User: What surface does this nanobody cover on its target, a DUF302 domain-containing protein from Candidatus Moranbacteria?

Target: METTNYGFSKVVSLPFAEAIAKVKEVLALEGFGQLTEIDVQTKMKEKVGADMEPYVILGMCNPSLAYQALQIETEIGLLLPCNVIVYEKDGIVRIAVQKPSLMSRVVGKEALKPVVDEAEIRMLEAMENIE

Starting binder: QVQLQESGGGLVQAGGSLRLSCAASGTISSNNFEGWYRQAPGKERELVASITSYGITYYADSVKGRFTISRDNAKNTVYLQMNSLKPEDTAVYYCAVLDFPGRGSFSYEDYWGQGTQVTVSS

The predicted pose of the binder on its target:
Amino acid sequence: METTNYGFSKVVSLPFAEAIAKVKEVLALEGFGQLTEIDVQTKMKEKVGADMEPYVILGMCNPSLAYQALQIETEIGLLLPCNVIVYEKDGIVRIAVQKPSLMSRVVGKEALKPVVDEAEIRMLEAMENIE
Amino acid sequence: QVQLQESGGGLVQAGGSLRLSCAASGTISSNNFEGWYRQAPGKERELVASITSYGITYYADSVKGRFTISRDNAKNTVYLQMNSLKPEDTAVYYCAVLDFPGRGSFSYEDYWGQGTQVTVSS
Repeated sequence: METTNYGFSKVVSLPFAEAIAKVKEVLALEGFGQLTEIDVQTKMKEKVGADMEPYVILGMCNPSLAYQALQIETEIGLLLPCNVIVYEKDGIVRIAVQKPSLMSRVVGKEALKPVVDEAEIRMLEAMENIE
Repeated sequence: QVQLQESGGGLVQAGGSLRLSCAASGTISSNNFEGWYRQAPGKERELVASITSYGITYYADSVKGRFTISRDNAKNTVYLQMNSLKPEDTAVYYCAVLDFPGRGSFSYEDYWGQGTQVTVSS
């Protein structure tokens, strides 16, 4: 599992379409539901005329944790939902998830930390169940 | 259907303590938000404390350090321990549950108690 300041990513052995289905499945087991889906490859071709490899952005949120976060900071919706991406580059399929803990650092409210840390633990548990 | 029954309100002198209980009947899913709200006369209802099904708590600034929310899963009951009570804590207190029964769904059911009066005399 590779880590940046804003995300976790891993190579997966599944084809692109199956990786999308799998990440939705494992996140649902941890209570995360999908709110949005953006097919970036198709959008770039249609709107810009640009070719790119498969790339999808999924907006994923756990509803009770998201509700609690919104009660703590109404404008945290600017940072929601937690985006998950699935993309292919040079024949390699990757899944990357946003670090929920980024939200508490950016907002600067200590009260958010337990909420976003729990979301992050749950997302990491889901990612561990993808091979 | 979930029904909520509140208890533990009453009259107490400033500096005193009360413990509110919210007993739930019926099944609440594994993904939920439970909160205590209060409404003083002429004011909007406000969230005082909350706890999610993951055990994560939150407190309004006005009660932080004085109030504690907790859950007894065996009794299906949420408690609000209120210490160092002040006259401005006088309100009707409501418990509420937002239940998200679908796996990963944002569809929800909300359940509310009928309220219990807390009066803090100076």

Expert: Mainly the target's helical stretch from P63 to I72, flanked by helix residues from A111 to R122 and a patch around G33, L35 and C61. Every structure and outcome here is computed, with no experimental confirmation. Numbering is sequential along each chain, without an antibody scheme.

User: In the binder, CDR2's Y54 hydrogen-bonds to target N62 and lies against L65, E118 and R122, while CDR3's R103 touches target A28. Would Y54R with R103L make a poorer binder?

Expert: Yes, a far poorer one is predicted, with no reliable placement on the target. Arginine may be repelled by target R122, but either change could be responsible.

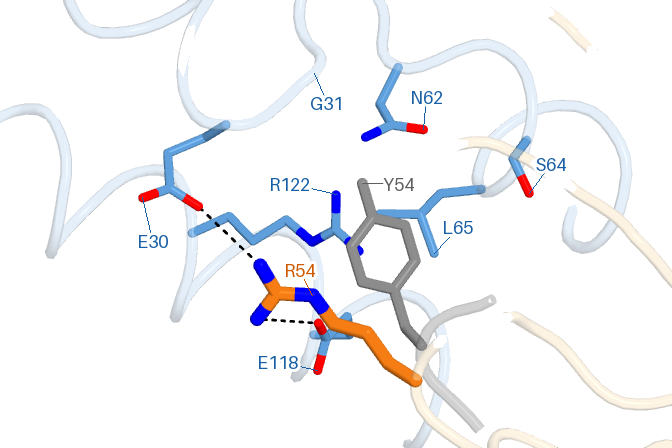
Y54R near target N62, L65, E118 and R122, with the old side chain gray, the new one orange and target residues blue. Only one of the repeated predictions is pictured each time, with dashes for its possible hydrogen bonds; the discussion ignores those that don't recur across predictions.

User: In CDR1, N32 grazes target S64, and F33 rests on target Y67, Q68 and Q71. How should N32D with F33Y rank against the running best?

Expert: Far below it, with no convincing complex predicted. The added charge or hydroxyl may be costly to bury.

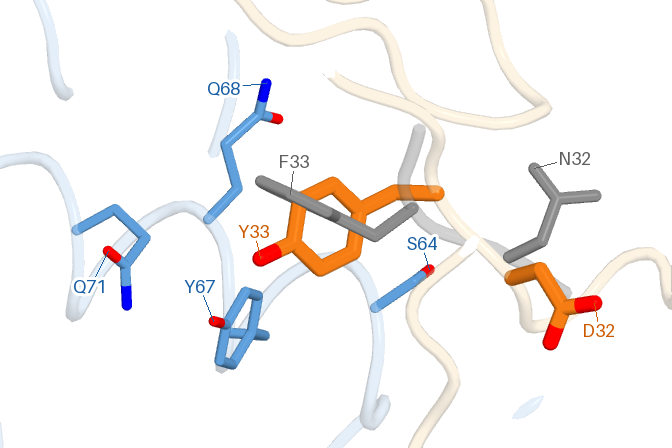
N32D and F33Y overlaid on the earlier pose, near target S64, Y67, Q68 and Q71.

User: CDR2's Y58 contacts target I72 and A111, and CDR3's F100 contacts target P63 and S64. What would you anticipate from Y58K and F100V alongside F33Y?

Expert: A steep predicted decline, leaving the binder's position uncertain. Removing both rings plausibly costs nonpolar packing.

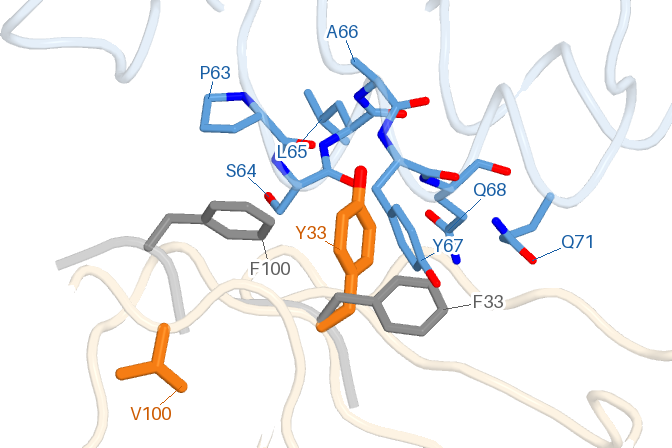
F33Y and F100V overlaid on the earlier pose, near target P63, S64, Y67 and Q71.

User: In CDR3, G102 and E109 lack steady contacts, and S105 brushes target P63. How does binding shift with G102S, S105G and E109Y?

Expert: Predicted binding hardly shifts, so the starting design stays. G105 skims target G33 and P63, the other two still make no lasting contact, and binder Y58 loses target A111. These positions seem peripheral.

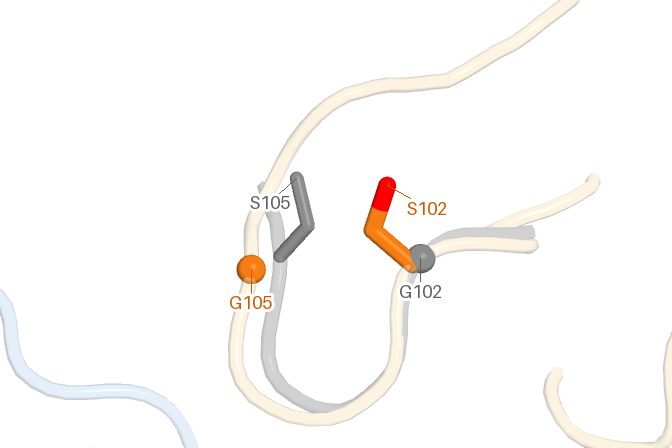
S105G and G102S, with no target residue close enough to draw.

User: CDR3's G104 lightly touches target A28 and G31 through Q34, while F106 covers target G33, L35, C61 and P63. Will G104L with F106I engage the target more strongly?

Expert: No, much less strongly in the prediction, which finds no dependable pose. The loop may need glycine's small size or flexibility, though neither change is isolated.

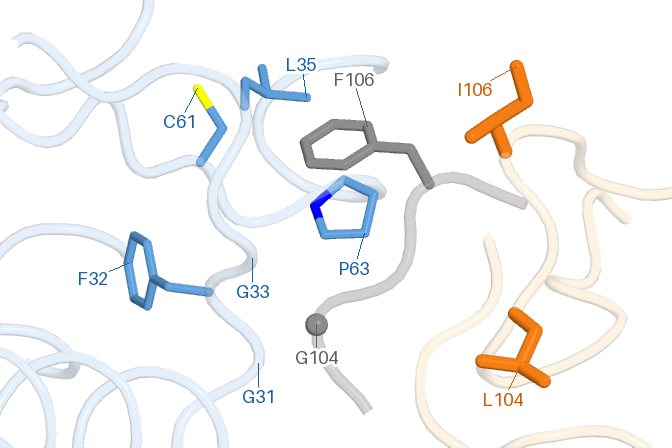
G104L and F106I overlaid on the earlier pose, near target G31, G33, L35 and P63.

User: Suppose F106I comes instead with L98V, at a CDR3 residue touching target Y67. Is that a poorer binder?

Expert: No, it is predicted to be better and becomes the running best. V98 keeps target Y67, and I106 keeps target L35, C61 and P63. Binder F100 gains target Y67, while binder N31 loses its hydrogen bond to target N62. Smaller valine may let F100 settle closer. Since isoleucine is tolerated here, G104L looks the likelier cause of the previous decline.

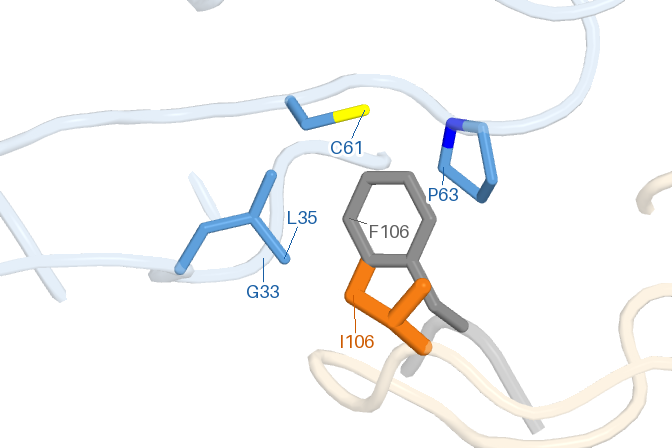
F106I beside target G33, L35, C61 and P63.

User: CDR2's T52 leans on target Q68. Where should T52I with F33Y rank?

Expert: About level in predicted binding, so neither is kept. Y33 retains the ring's contacts and I52 adds target S64 and L65, but binder L47 and I56 lose packing on target Q71 and Q68, respectively, perhaps cancelling the gain. Tolerance of F33Y here casts suspicion on its earlier partners, including N32D.

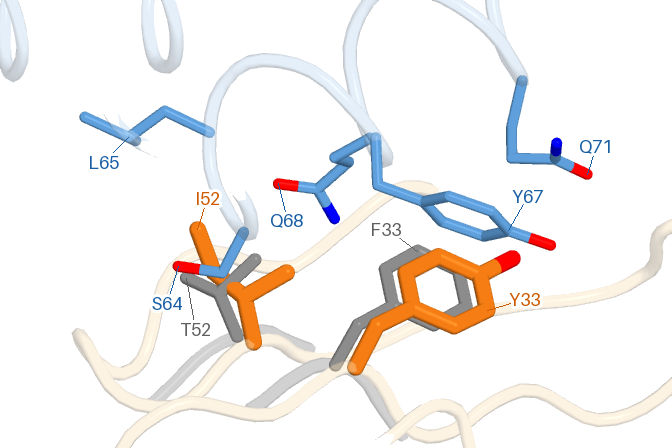
F33Y and T52I beside target S64, L65, Y67, Q68 and Q71.

User: CDR2's I56 contacts target Q68, P114, V115 and E118, and its backbone hydrogen-bonds to Q68. What do you expect from I56T with the reversal I106F?

Expert: A predicted improvement, and both carry forward. T56 keeps the backbone bond and trades packing on target Q68 for a side-chain hydrogen bond. F106 touches what isoleucine did, and binder R103 gains target A28 and L29. Threonine's hydroxyl plausibly suits the glutamine amide, though the restored ring may contribute.

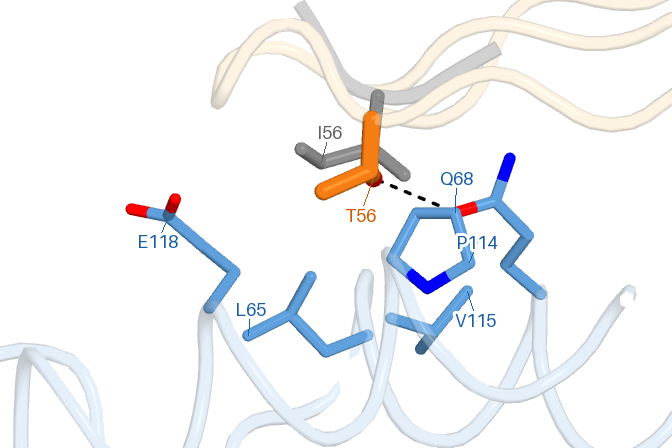
I56T beside target Q68, P114, V115 and E118.

User: CDR2's T57 grazes target Q68 and P114. How does binding shift with T57V, plus Y58W by target I72 and A111, and F106K by target L35, C61 and P63?

Expert: Sharply downward in the prediction, with no trustworthy pose. Lysine would bring charge to a nonpolar patch, and tryptophan may crowd its site.

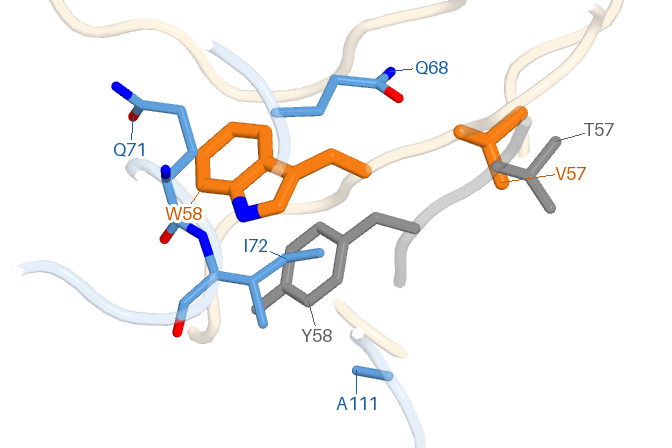
Y58W and T57V near target Q68, Q71, I72 and A111.

User: Will Y54W alone, replacing the tyrosine bonded to target N62, strengthen engagement?

Expert: No, predicted binding is far weaker. Yet W54 keeps the old partners, reaches target E30 and hydrogen-bonds to target S64. The contacts don't explain the loss.

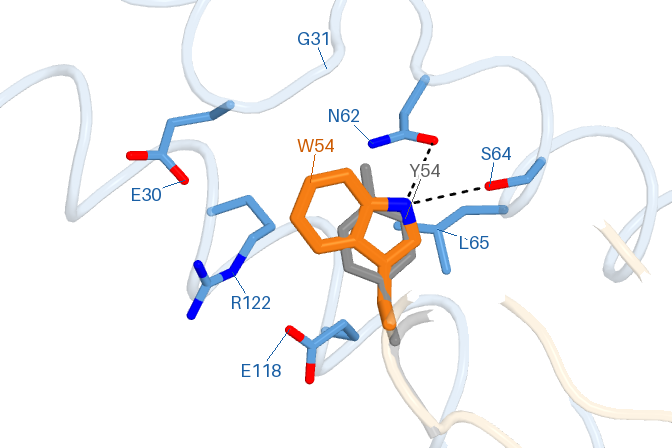
Y54W among target E30, N62, S64, L65, E118 and R122.

User: Suppose T52A shortens the residue on target Q68, and G104R replaces the glycine skimming target G31 through G33. Is the binder poorer?

Expert: Yes, far poorer as modelled, without a credible docking. Position 104 may again lack room, although alanine could also sacrifice packing.

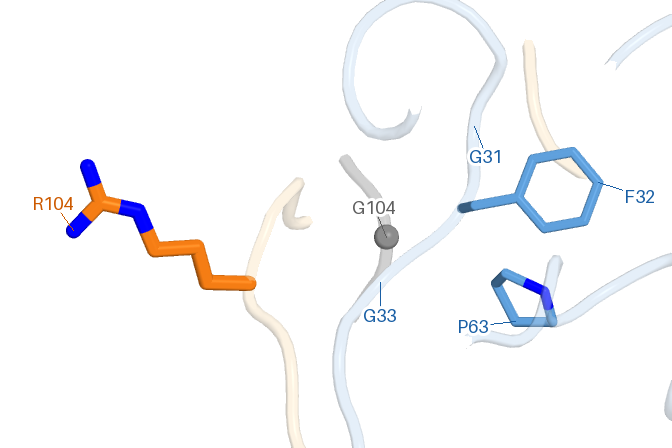
G104R overlaid on the earlier pose, near target G31, F32, G33 and P63.

User: CDR1's N31 hydrogen-bonds to target S64. How should N31Y rank?

Expert: Below the running best in predicted binding. Y31 only brushes target G31 and S64, so losing the short amide's hydrogen bond is the likely cost.

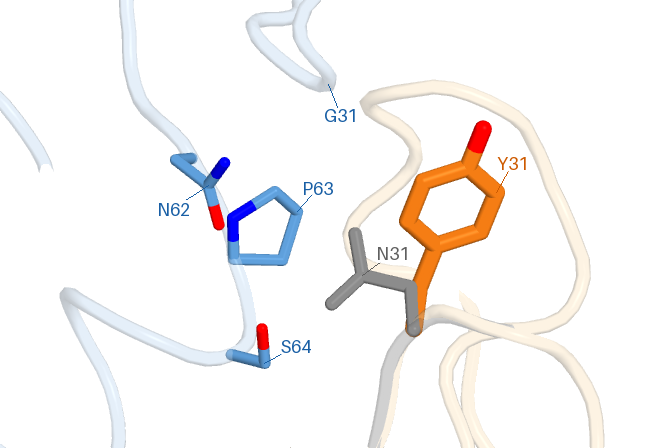
N31Y beside target G31, N62, P63 and S64.

User: Binder N32 grazes target S64, F100 covers target P63, S64 and Y67, and R103 meets target A28 and L29. What would you anticipate from N32Y, F100W and R103V?

Expert: A predicted improvement, giving a new running best. Y32 and W100 keep the same partners, and V103 retains target A28. Binder N31 regains its bond to target N62, binder Y37 hydrogen-bonds to target Q71, and F106 adds target Q34. The broader ring may cover the helix better, but no change earns the credit alone.

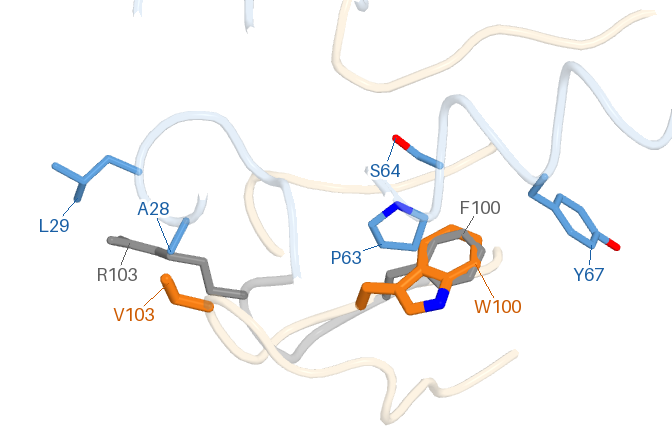
F100W and R103V beside target A28, L29, P63, S64 and Y67.

User: Binder T56 bonds to target Q68, T57 brushes it, and Y58 now contacts target Q68, I72 and A111. How does binding shift with T56N, T57L and Y58R?

Expert: Far downward, with no clear pose predicted. Disturbing both the hydrogen bonding and the aromatic packing around target Q68 may be too much.

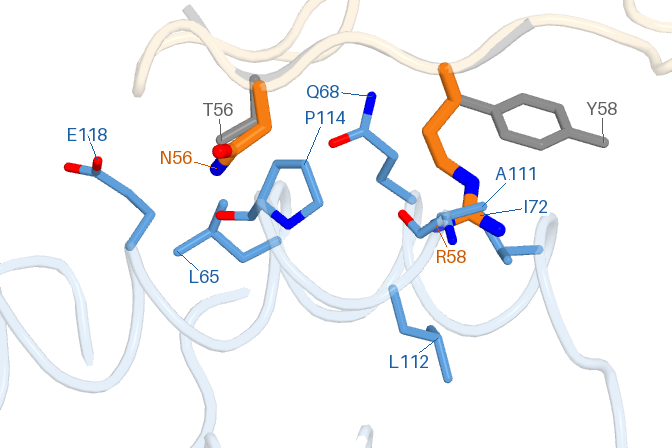
T56N and Y58R overlaid on the earlier pose, near target Q68, I72, A111 and E118.

User: Binder Y32 skims target S64, while CDR2's S50 and Y54 bond to target Q68 and N62, respectively. Will Y32L, S50P and Y54F strengthen engagement?

Expert: No, much weaker binding is predicted, and the placement is unreliable. Both CDR2 changes remove hydroxyls that likely anchor the loop, and proline may distort the backbone.

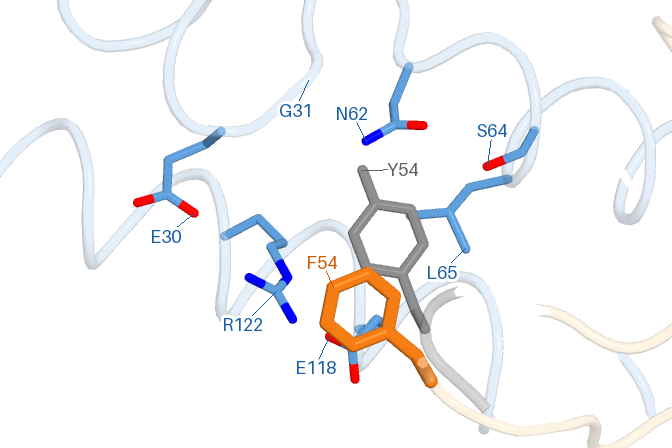
Y54F overlaid on the earlier pose, near target N62, L65, E118 and R122.

User: Suppose G102T is present, at a CDR3 position without steady contact. Is the binder poorer?

Expert: No, it is predicted to be better, and the change is kept. T102 has no lasting contact either. Binder N31 gains packing on target P63 and a bond to the S64 backbone, V103 reaches target G31, and binder Y37 loses its bond to target Q71. The benefit seems indirect, perhaps through a stiffer loop.

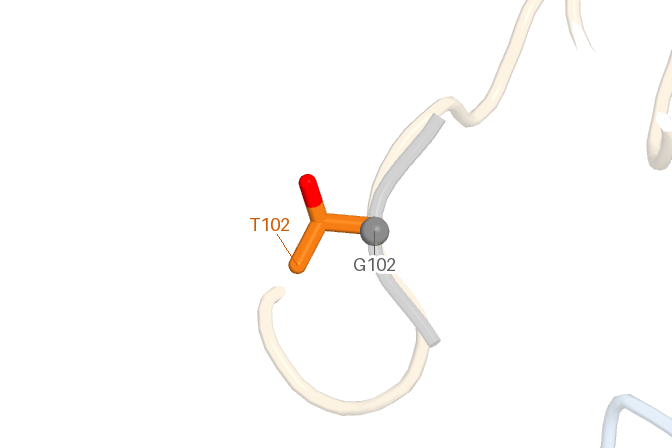
G102T, with no target residue close enough to draw.

User: CDR2's S53 lightly touches target S64, and Y58 rests on target I72 and A111. How should S53Q with Y58N rank?

Expert: Far below the running best in predicted binding. Q53 hydrogen-bonds to target S64, and N58 touches target Q68 and I72 but not A111. Binder N31 loses its bond to target N62, and F106 loses target Q34. The new bond probably cannot repay these losses and the missing ring.

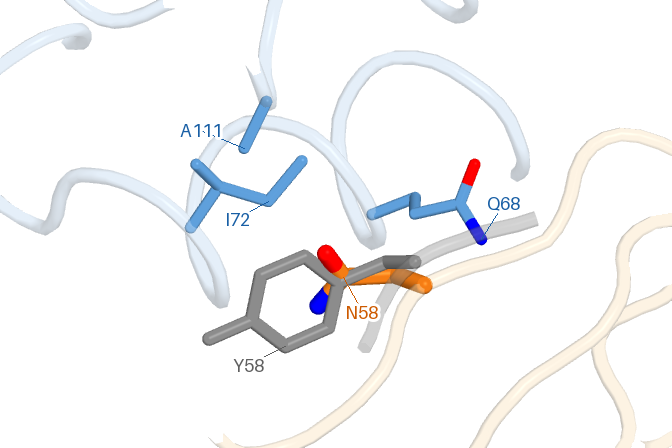
Y58N beside target Q68, I72 and A111.

User: Binder T52 now sits against target S64 and Q68. What do you expect from T52Q?

Expert: A large predicted decline, with no well-defined complex. Glutamine may be too long here; the isoleucine tolerated earlier shares threonine's branching near the backbone.

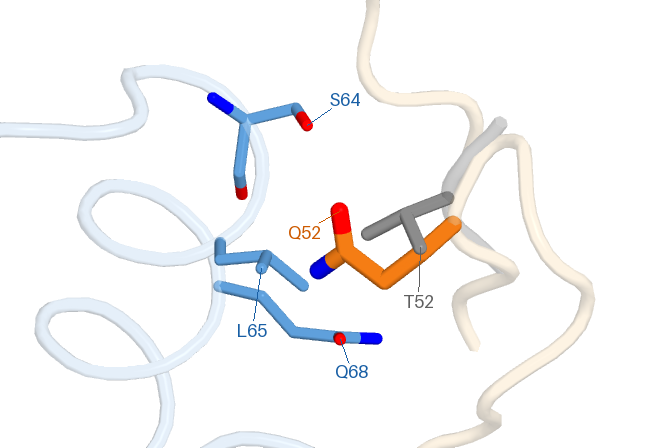
T52Q overlaid on the earlier pose, near target S64, L65 and Q68.

User: Which design is best overall?

Expert: The one carrying N32Y, I56T, L98V, F100W, G102T and R103V. It is predicted to bind far better than the start, with a confidently modelled interface.

Final binder: QVQLQESGGGLVQAGGSLRLSCAASGTISSNYFEGWYRQAPGKERELVASITSYGTTYYADSVKGRFTISRDNAKNTVYLQMNSLKPEDTAVYYCAVVDWPTVGSFSYEDYWGQGTQVTVSS

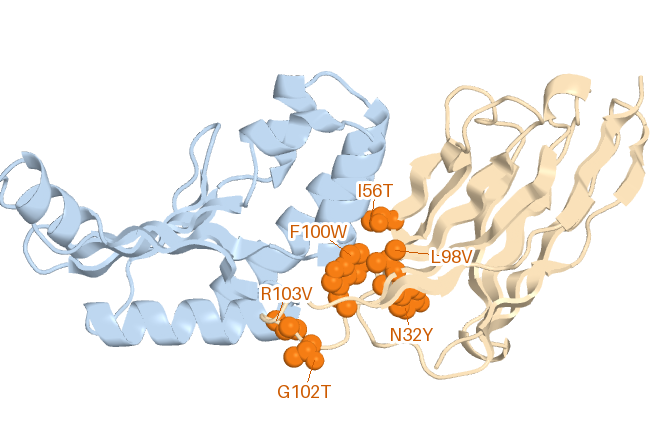
The whole final complex, with the target pale blue, the binder pale orange and side chains differing from the start as orange spheres.

User: What does this target want from a binder?

Expert: The predictions favor small hydrogen-bonding side chains: binder N31 for target N62 and S64, and binder S50 and T56 for target Q68, with a compact, branched residue at 52.

Around these they favor rings: binder F33 on target Y67 and Q71, Y54 between target N62, L65, E118 and R122, Y58 on target I72 and A111, and W100 on target P63 and Y67. Binder position 106 suits phenylalanine or isoleucine against target L35, C61 and P63. Threonine at 102 appears to help indirectly, while the other retained changes improve predictions only as tested in groups.

They disfavor tyrosine at 31, glutamine at 52 and tryptophan at 54. Less certainly, since these changes come with others, they argue against aspartate at 32, proline at 50, bulk at 104, charge at 106 and replacing the tyrosines at 54 and 58.